The target was an SseB family protein from Absicoccus.

Target sequence: MLRAVWLFFTRRVMSLTNQIQSYMQEPTKTKLADTLILLCQNSLWMPMTILPKSGIKKVPDELIKGDRSYIPLFTDRKEIKDAYYNEFFWVRVSLPDLVDQYDAFVIDPFTTNFVIEKDLIEVIRQSRKEE

Starting minibinder sequence: NDDDEWRRRPPRTPEEAALLAKYRKGLMEMFKEAGYDTDNLSPNIEFTDEEAARIKRRFRRVLNGEPDDD

Structure prediction before any mutation:
Amino acid sequence: MLRAVWLFFTRRVMSLTNQIQSYMQEPTKTKLADTLILLCQNSLWMPMTILPKSGIKKVPDELIKGDRSYIPLFTDRKEIKDAYYNEFFWVRVSLPDLVDQYDAFVIDPFTTNFVIEKDLIEVIRQSRKEE
Amino acid sequence: NDDDEWRRRPPRTPEEAALLAKYRKGLMEMFKEAGYDTDNLSPNIEFTDEEAARIKRRFRRVLNGEPDDD
């Protein structure tokens, strides 16, 4: 009884990471929609460095698959390898604020590996307009 | 061939990659000593001209192979 209540309570306060894991394991349209809503409602961690180009520029890291570059975003510190974590400054970002500047993202690339490209980015853009 | 692996953007040369890594590490230490929270930096942070000059000098010193003052 108490363990079941505890598990039920834990499930009701679902983390963003757990939601993404659930979608990746059993993809459905409903889980995708819930995942995107939760992603857009939460802060994500973005790796950044500072380079002295034409002034001082803050530059996110990029990961490559095939011919495309992706901005990595992380849901939790636990999803980040220690060596990678120690390479960068970290900024807290909102995905809806980034979709006009960048056209490809990967959420938790070292674990759940949820890729966001053209079609999903357009969904986020449209949802932002509707409030 | 497995194309599913994430790759970092290739460095120009292994030597340049090592210099950039050294620069990043030293910059991180400088910001921590100045009291910044490097694990939660403001996305809108702006630097004074003096801070910008210090960043530029550190980058140049690393590229020129100069030792830190330790």
């Amino acid at each position: 009884m108490l363990r079941a209540v505890w598990l039920f309570f834990t499930r009701r306060v679902m983390s963003l990471t757990n939601q993404i894991q659930s979608y990746m394991q059993e993809p459905t349209k409903t889980k995708l929609a819930d995942t995107l809503i939760l992603l857009c409602q939460n802060s994500l961690w973005m790796p950044m460095t500072i380079l002295p180009k034409s002034g001082i520029k803050k530059v996110p890291d990029e990961l490559i698959k095939g011919d495309r570059s992706y901005i990595p975003l992380f849901t939790d510190r636990k999803e980040i390898k220690d060596a990678y974590y120690n390479e960068f400054f970290w900024v807290r970002v909102s995905l809806p604020d980034l979709v006009d500047q960048y056209d490809a993202f990967v959420i938790d690339p070292f674990t759940t590996n949820f890729v966001i490209e053209k079609d999903l980015i357009e969904v986020i853009r449209q949802s932002r307009k509707e409030e | 061939n497995d194309d599913d692996e994430w790759r970092r953007r290739p460095p120009r040369t292994p030597e340049e990659a090592a210099l950039l890594a050294k620069y990043r590490k030293g910059l991180m230490e400088m910001f921590k000593e100045a009291g910044y929270d490097t694990d939660n930096l403001s996305p809108n942070i702006e630097f004074t001209d003096e801070e910008a000059a210090r960043i530029k000098r550190r980058f140049r010193r690393v590229l020129n192979g100069e030792p830190d003052d330790d």

All structures and outcomes here were predicted by computation, not measured.

## Mutant 1

The binder received D to E at position 4, R to H at 8, R to I at 9 and N to K at 40. In the starting design, these loop residues contacted target K65, D61/Y84/E87/F88, I64 and W45/W90, respectively. The modelled interface deteriorated sharply. No reliable pose emerged, leaving the cause unresolved.

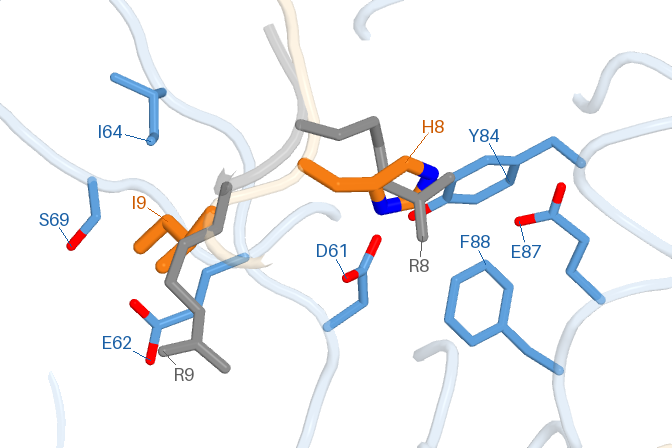
Binder R8H and R9I (old side chains gray, new orange) near target D61, I64 and E87 (blue). Dashes in these pictures mark polar contacts in a single prediction; the text goes by what most predictions agree on, which may be fewer bonds.

## Mutant 2

D to L at position 39 was paired with N to Q at 40. Binder D39 had hydrogen-bonded to target Y85, while N40 lay against target W45 and shared a backbone hydrogen bond with W90. The pair scored far below the starting design and could not be placed confidently. This loop may need short polar side chains.

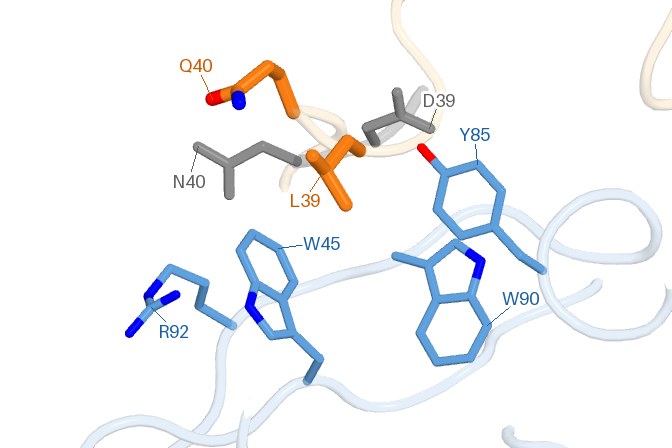
Binder D39L and N40Q beside target W45, Y85 and W90.

## Mutant 3

The substitutions were R to E at position 7, L to F at 41, P to L at 43 and A to L at 52. The originals touched target I64/G66, F89/W90, K58 and I56, respectively. The set was predicted to be severely damaging. Its pose was uncertain, though the three larger side chains might have crowded the interface.

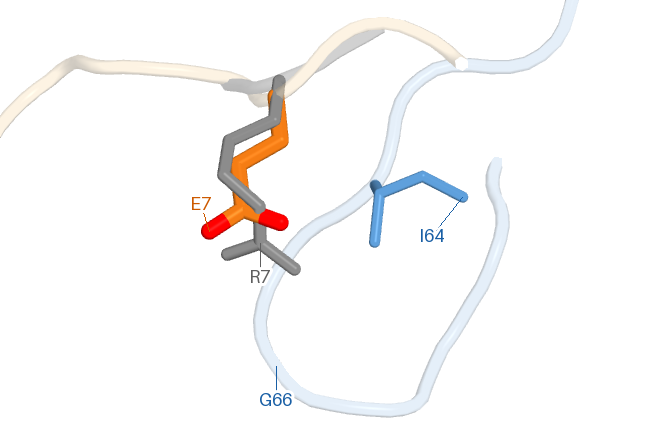
Binder R7E near target I64 and G66.

## Mutant 4

D to S at position 3 and R to F at 7 altered the N-terminal loop by target K65 and I64. In the helices, M to F at 28 and K to H at 56 replaced residues resting on target F88/F89 and P52/I56. The mutant underperformed badly in silico, with no dependable contacts to explain why.

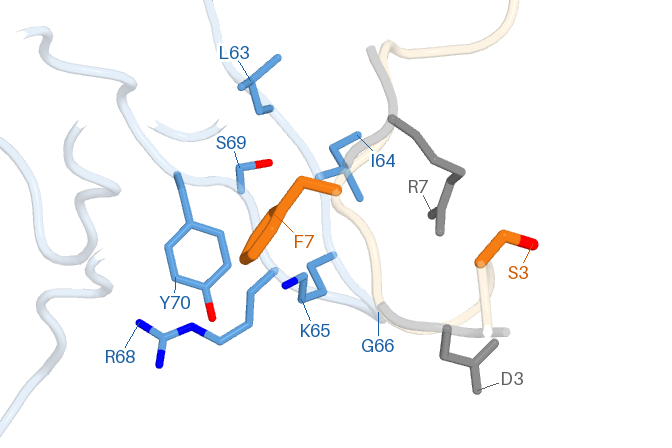
Binder R7F and D3S, overlaid on the earlier pose, near target I64 and K65.

## Mutant 5

This mutant combined L to A at position 19, N to D at 40, I to V at 45 and N to R at 64. Only binder N40 and I45 had steady contacts, with target W45/W90 and K58. It scored far below the running best, without a settled pose. A negative charge beside target W45 was one possible liability.

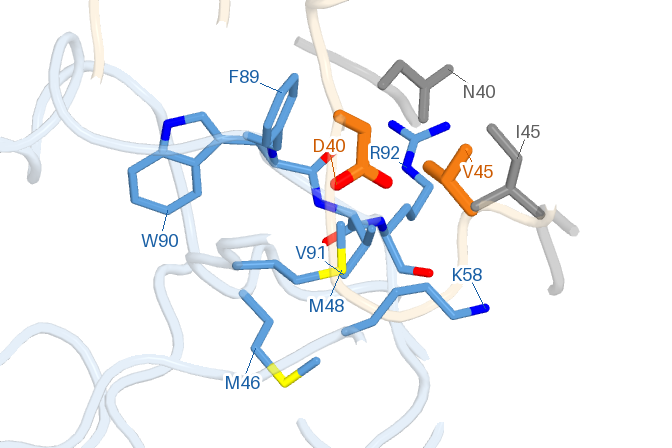
Binder N40D and I45V, overlaid on the earlier pose, near target K58 and W90.

## Mutant 6

D to L at position 3 accompanied M to K at 28, F to G at 31 and T to L at 38. Binder D3 had grazed target K65, and the other three had surrounded target F89. The modelled interface deteriorated greatly and no longer had a clear arrangement. Glycine removed an aromatic ring and may also have loosened helix 1.

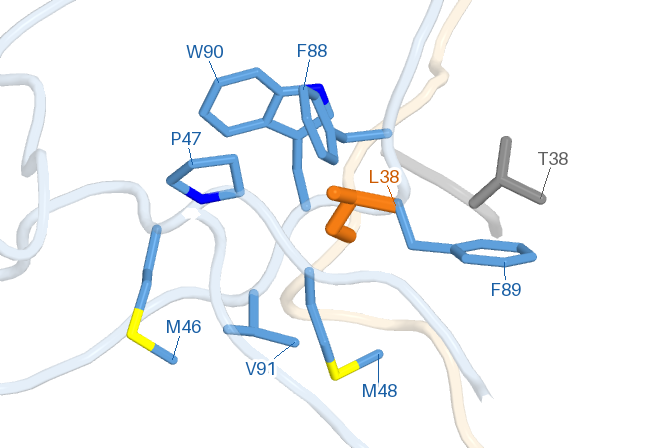
Binder T38L, overlaid on the earlier pose, near target F89 and W90.

## Mutant 7

E to R at position 5 came with F to Y at 31. Binder E5 had only brushed target I64, whereas F31 nestled against target I50 and F89. The pair was predicted to be strongly deleterious. No trustworthy pose resulted, but tyrosine's hydroxyl may have been costly to bury in that hydrophobic patch.

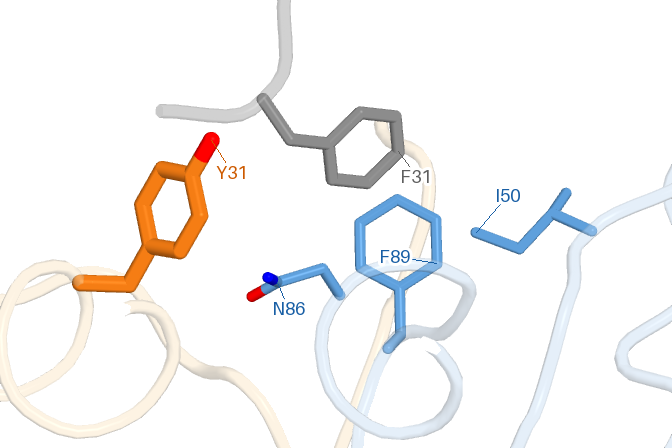
Binder F31Y, overlaid on the earlier pose, near target I50 and F89.

## Mutant 8

The binder took R to I at position 7, F to L at 31, I to V at 45 and F to L at 47. The old residues met target I64/G66, I50/F89, K58 and I50/I56, respectively. This mutant fell far below the running best, its placement unresolved. Losing both rings plausibly thinned the packing around target I50.

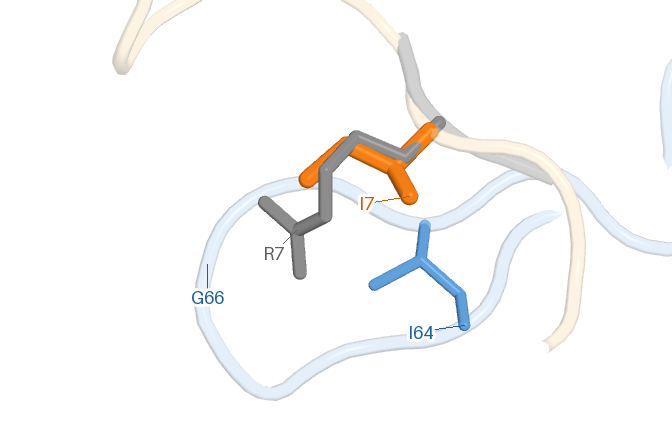
Binder R7I beside target I64 and G66.

## Mutant 9

R to K at position 24 and L to F at 27 joined D to W at 39 and L to F at 41. Binder R24 had formed a salt bridge with target E87, D39 had bonded to target Y85, and both leucines had touched target F89. The combination was predicted to be highly damaging and gave no credible pose. Three added aromatics may have been too bulky.

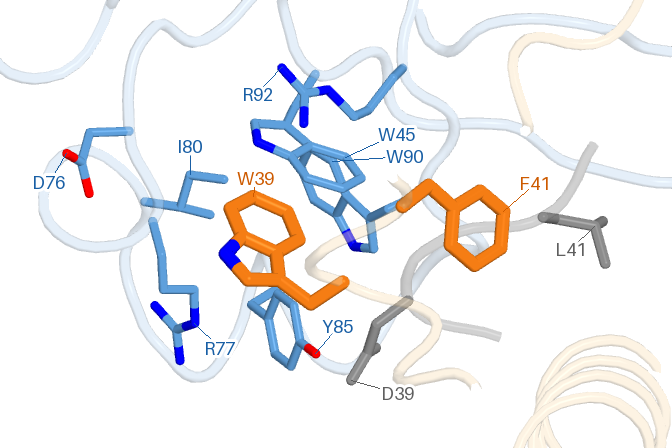
Binder D39W and L41F near target W45, Y85 and W90.

## Mutant 10

In helix 2, I to T at position 55 and F to Y at 59 replaced residues covering target I50/I56 and P52. The modelled interface deteriorated markedly. New contacts could not be assigned, but both substitutions added hydroxyls, which probably suited this nonpolar surface poorly.

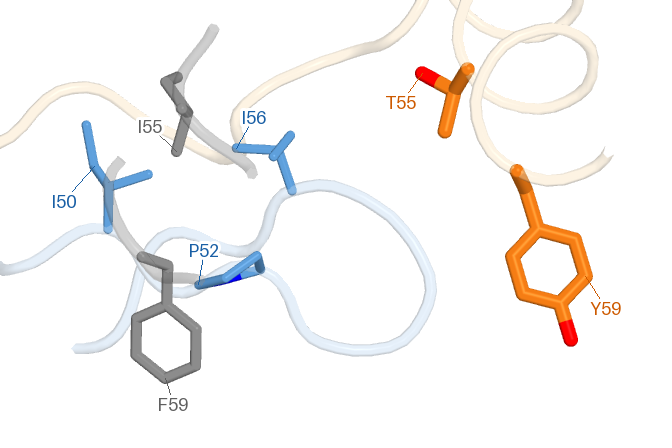
Binder F59Y and I55T, overlaid on the earlier pose, near target I50, P52 and I56.

## Mutant 11

R to K at position 8 and R to E at 24 changed two arginines that had paired with target E87 and leaned on F88. The mutant heavily underperformed the starting design in silico and lacked a reliable pose. Repulsion between binder E24 and target E87 was a plausible contributor.

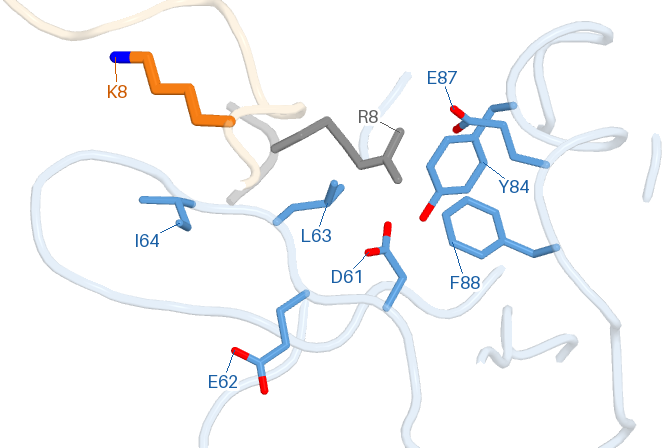
Binder R8K near target D61, E87 and F88.

## Mutant 12

R to K at position 9 and I to V at 45 changed loop residues lying against target I64 and K58. The modelled interface improved, making this the running best. Binder K9 kept its contact with target I64 and gained a salt bridge and a backbone hydrogen bond with E62. Binder V45 retained only the backbone bond to target K58. The new bonds offered a likely explanation, although neither substitution was tested alone.

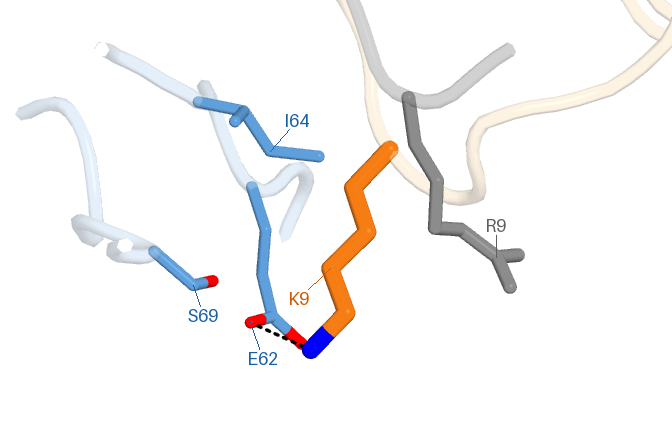
Binder R9K beside target E62 and I64.

## Mutant 13

The substitutions were W to Q at position 6, D to I at 37, P to M at 43 and V to D at 45. Binder W6 had sat among target L63, I64, K65, Y70, V106, P109 and V115, hydrogen-bonding to N113. Binder D37 had grazed target L2, and the other two had bonded to target K58 through their backbones. The mutant scored far below the running best, with no clear pose. Glutamine probably could not fill the tryptophan's pocket.

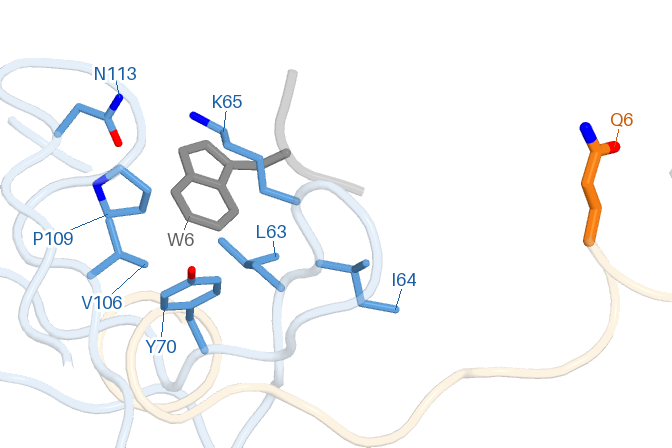
Binder W6Q, overlaid on the earlier pose, among target L63, Y70, P109 and N113.

## Mutant 14

R to Q at position 7, K to E at 25, D to E at 39 and F to I at 47 were made together. The originals lay by target I64/G66, E87, Y85 and I50/I56/K58, respectively. The set was predicted to be very deleterious. Its geometry was uncertain, but an acid near target E87 or the lost ring could have contributed.

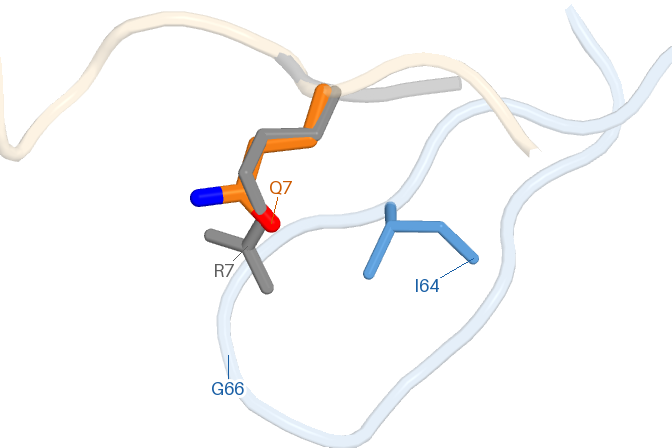
Binder R7Q near target I64 and G66.

## Mutant 15

This mutant carried R to S at position 8, K to R at 25, M to K at 28 and T to V at 38. Binder R8 had formed salt bridges with target D61 and E87, and K25 had skimmed target E87. Binder M28 had covered target E87/F88/F89, and T38 had met target F89/W90.

It far outperformed the running best in silico and replaced it. Binder K28 hydrogen-bonded to the backbone of target Y85 and F88, R25 rested on target E87, and V38 preserved threonine's contacts. Binder S8 gave up the salt bridges, so they were dispensable in this setting. Lysine's ability to reach backbone carbonyls may have helped, but the same substitution had appeared in mutant 6 and could not be credited alone.

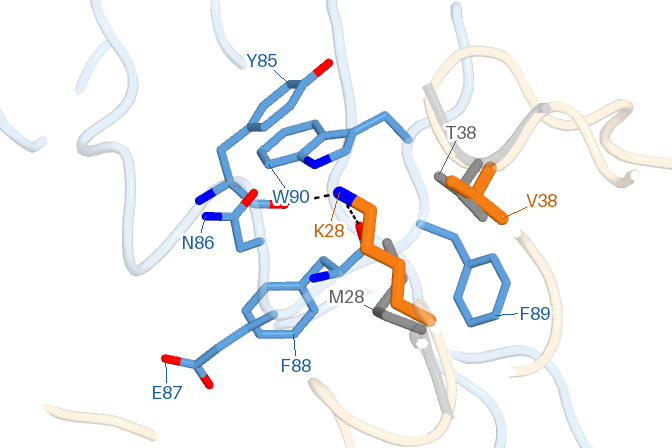
Binder M28K and T38V near target Y85, F88, F89 and W90.

## Mutant 16

A to N at position 21 and Y to V at 23 came with N to W at 40 and F to W at 47. Binder A21 had scarcely reached target E87, Y23 had hydrogen-bonded to the backbone of target I50, and the others had touched target W45 and I50/I56/K58. The modelled interface deteriorated steeply, leaving no dependable pose. The lost hydrogen bond or the oversized rings may have been responsible.

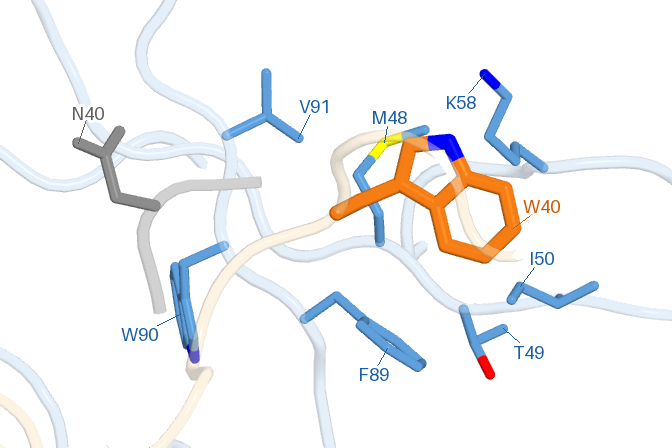
Binder N40W, overlaid on the earlier pose, near target F89, W90 and V91.

## Mutant 17

E to V at position 5 was combined with E to K at 29. Binder E5 had brushed target I64 and K65, while E29 had no lasting contact. The pair was predicted to be neutral and was not kept. Contacts at both positions stayed as before, suggesting that they were peripheral.

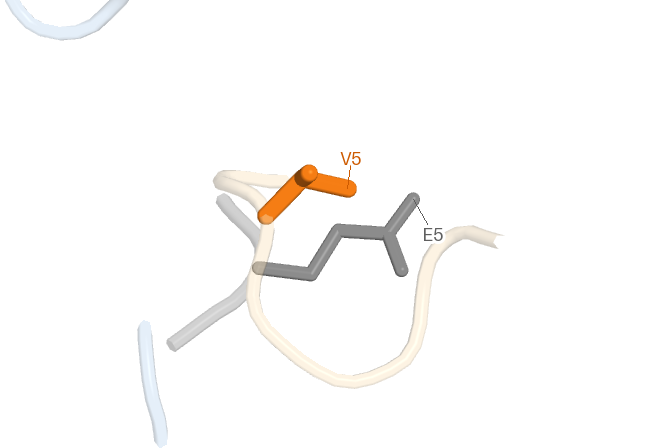
Binder E5V, with no target residue close enough to draw.

## Mutant 18

The binder received E to D at position 5, R to N at 25, D to Y at 39 and N to F at 40. The old residues lay by target I64/K65, E87, Y85 and W45, respectively. The result scored far below the running best and could not be positioned reliably. This again suggested a preference for short polar residues at binder positions 39 and 40.

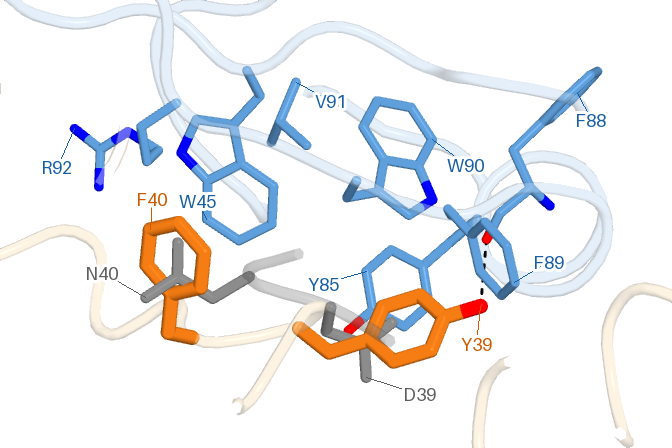
Binder D39Y and N40F near target W45, Y85 and W90.

## Mutant 19

Helix 2 took K to E at position 56 and L to K at 63. Binder K56 had touched target I56, while binder L63 had no steady partner. The pair was predicted to be tolerated without a gain, so the running best stood. Binder E56 lay against target P52 and I56, suggesting that its aliphatic stem mattered more than its charge.

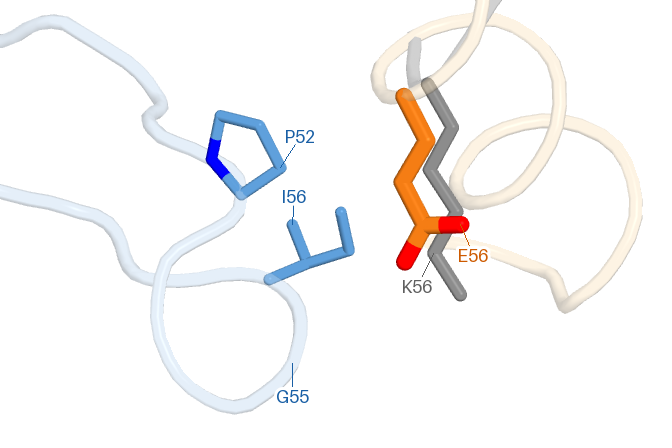
Binder K56E beside target P52, G55 and I56.

## Final design

Mutant 15 was the overall best, with a confidently modelled interface that scored far above the start. It combined its own substitutions (S8, R25, K28 and V38) with K9 and V45 from mutant 12.

Final sequence: NDDDEWRSKPPRTPEEAALLAKYRRGLKEMFKEAGYDVDNLSPNVEFTDEEAARIKRRFRRVLNGEPDDD

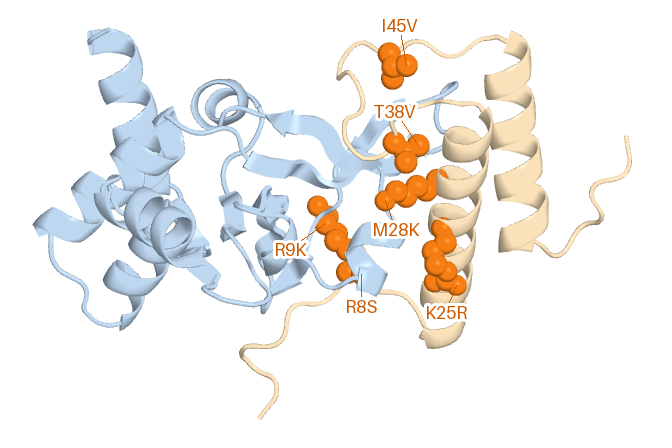
The final complex, with the target pale blue, the binder pale orange and side chains differing from the start as orange spheres.

## What the predictions favored

The predictions favored a binder with tryptophan at position 6, filling the pocket around target L63, Y70 and P109. They also favored hydrophobic binder residues over two patches: L27, F31, V38 and L41 around target F89, and F47, A52, I55 and F59 across target I50, P52 and I56.

Polar contacts framed this packing. Binder K9 and R24 paired with target E62 and E87, binder Y23 and K28 hydrogen-bonded to the target's backbone, and binder D39 bonded to target Y85. The binder's loops added backbone hydrogen bonds to target K58, E62, I64, K65 and W90.

The predictions disfavored mutants that replaced binder W6, R7, R24, F31, D39, N40 or F47, enlarged L41, or added hydroxyls at positions 55 and 59. Positions 5, 29, 56 and 63 accepted some changes of charge. Because every mutant carried several substitutions, these preferences remained inferences about the individual positions.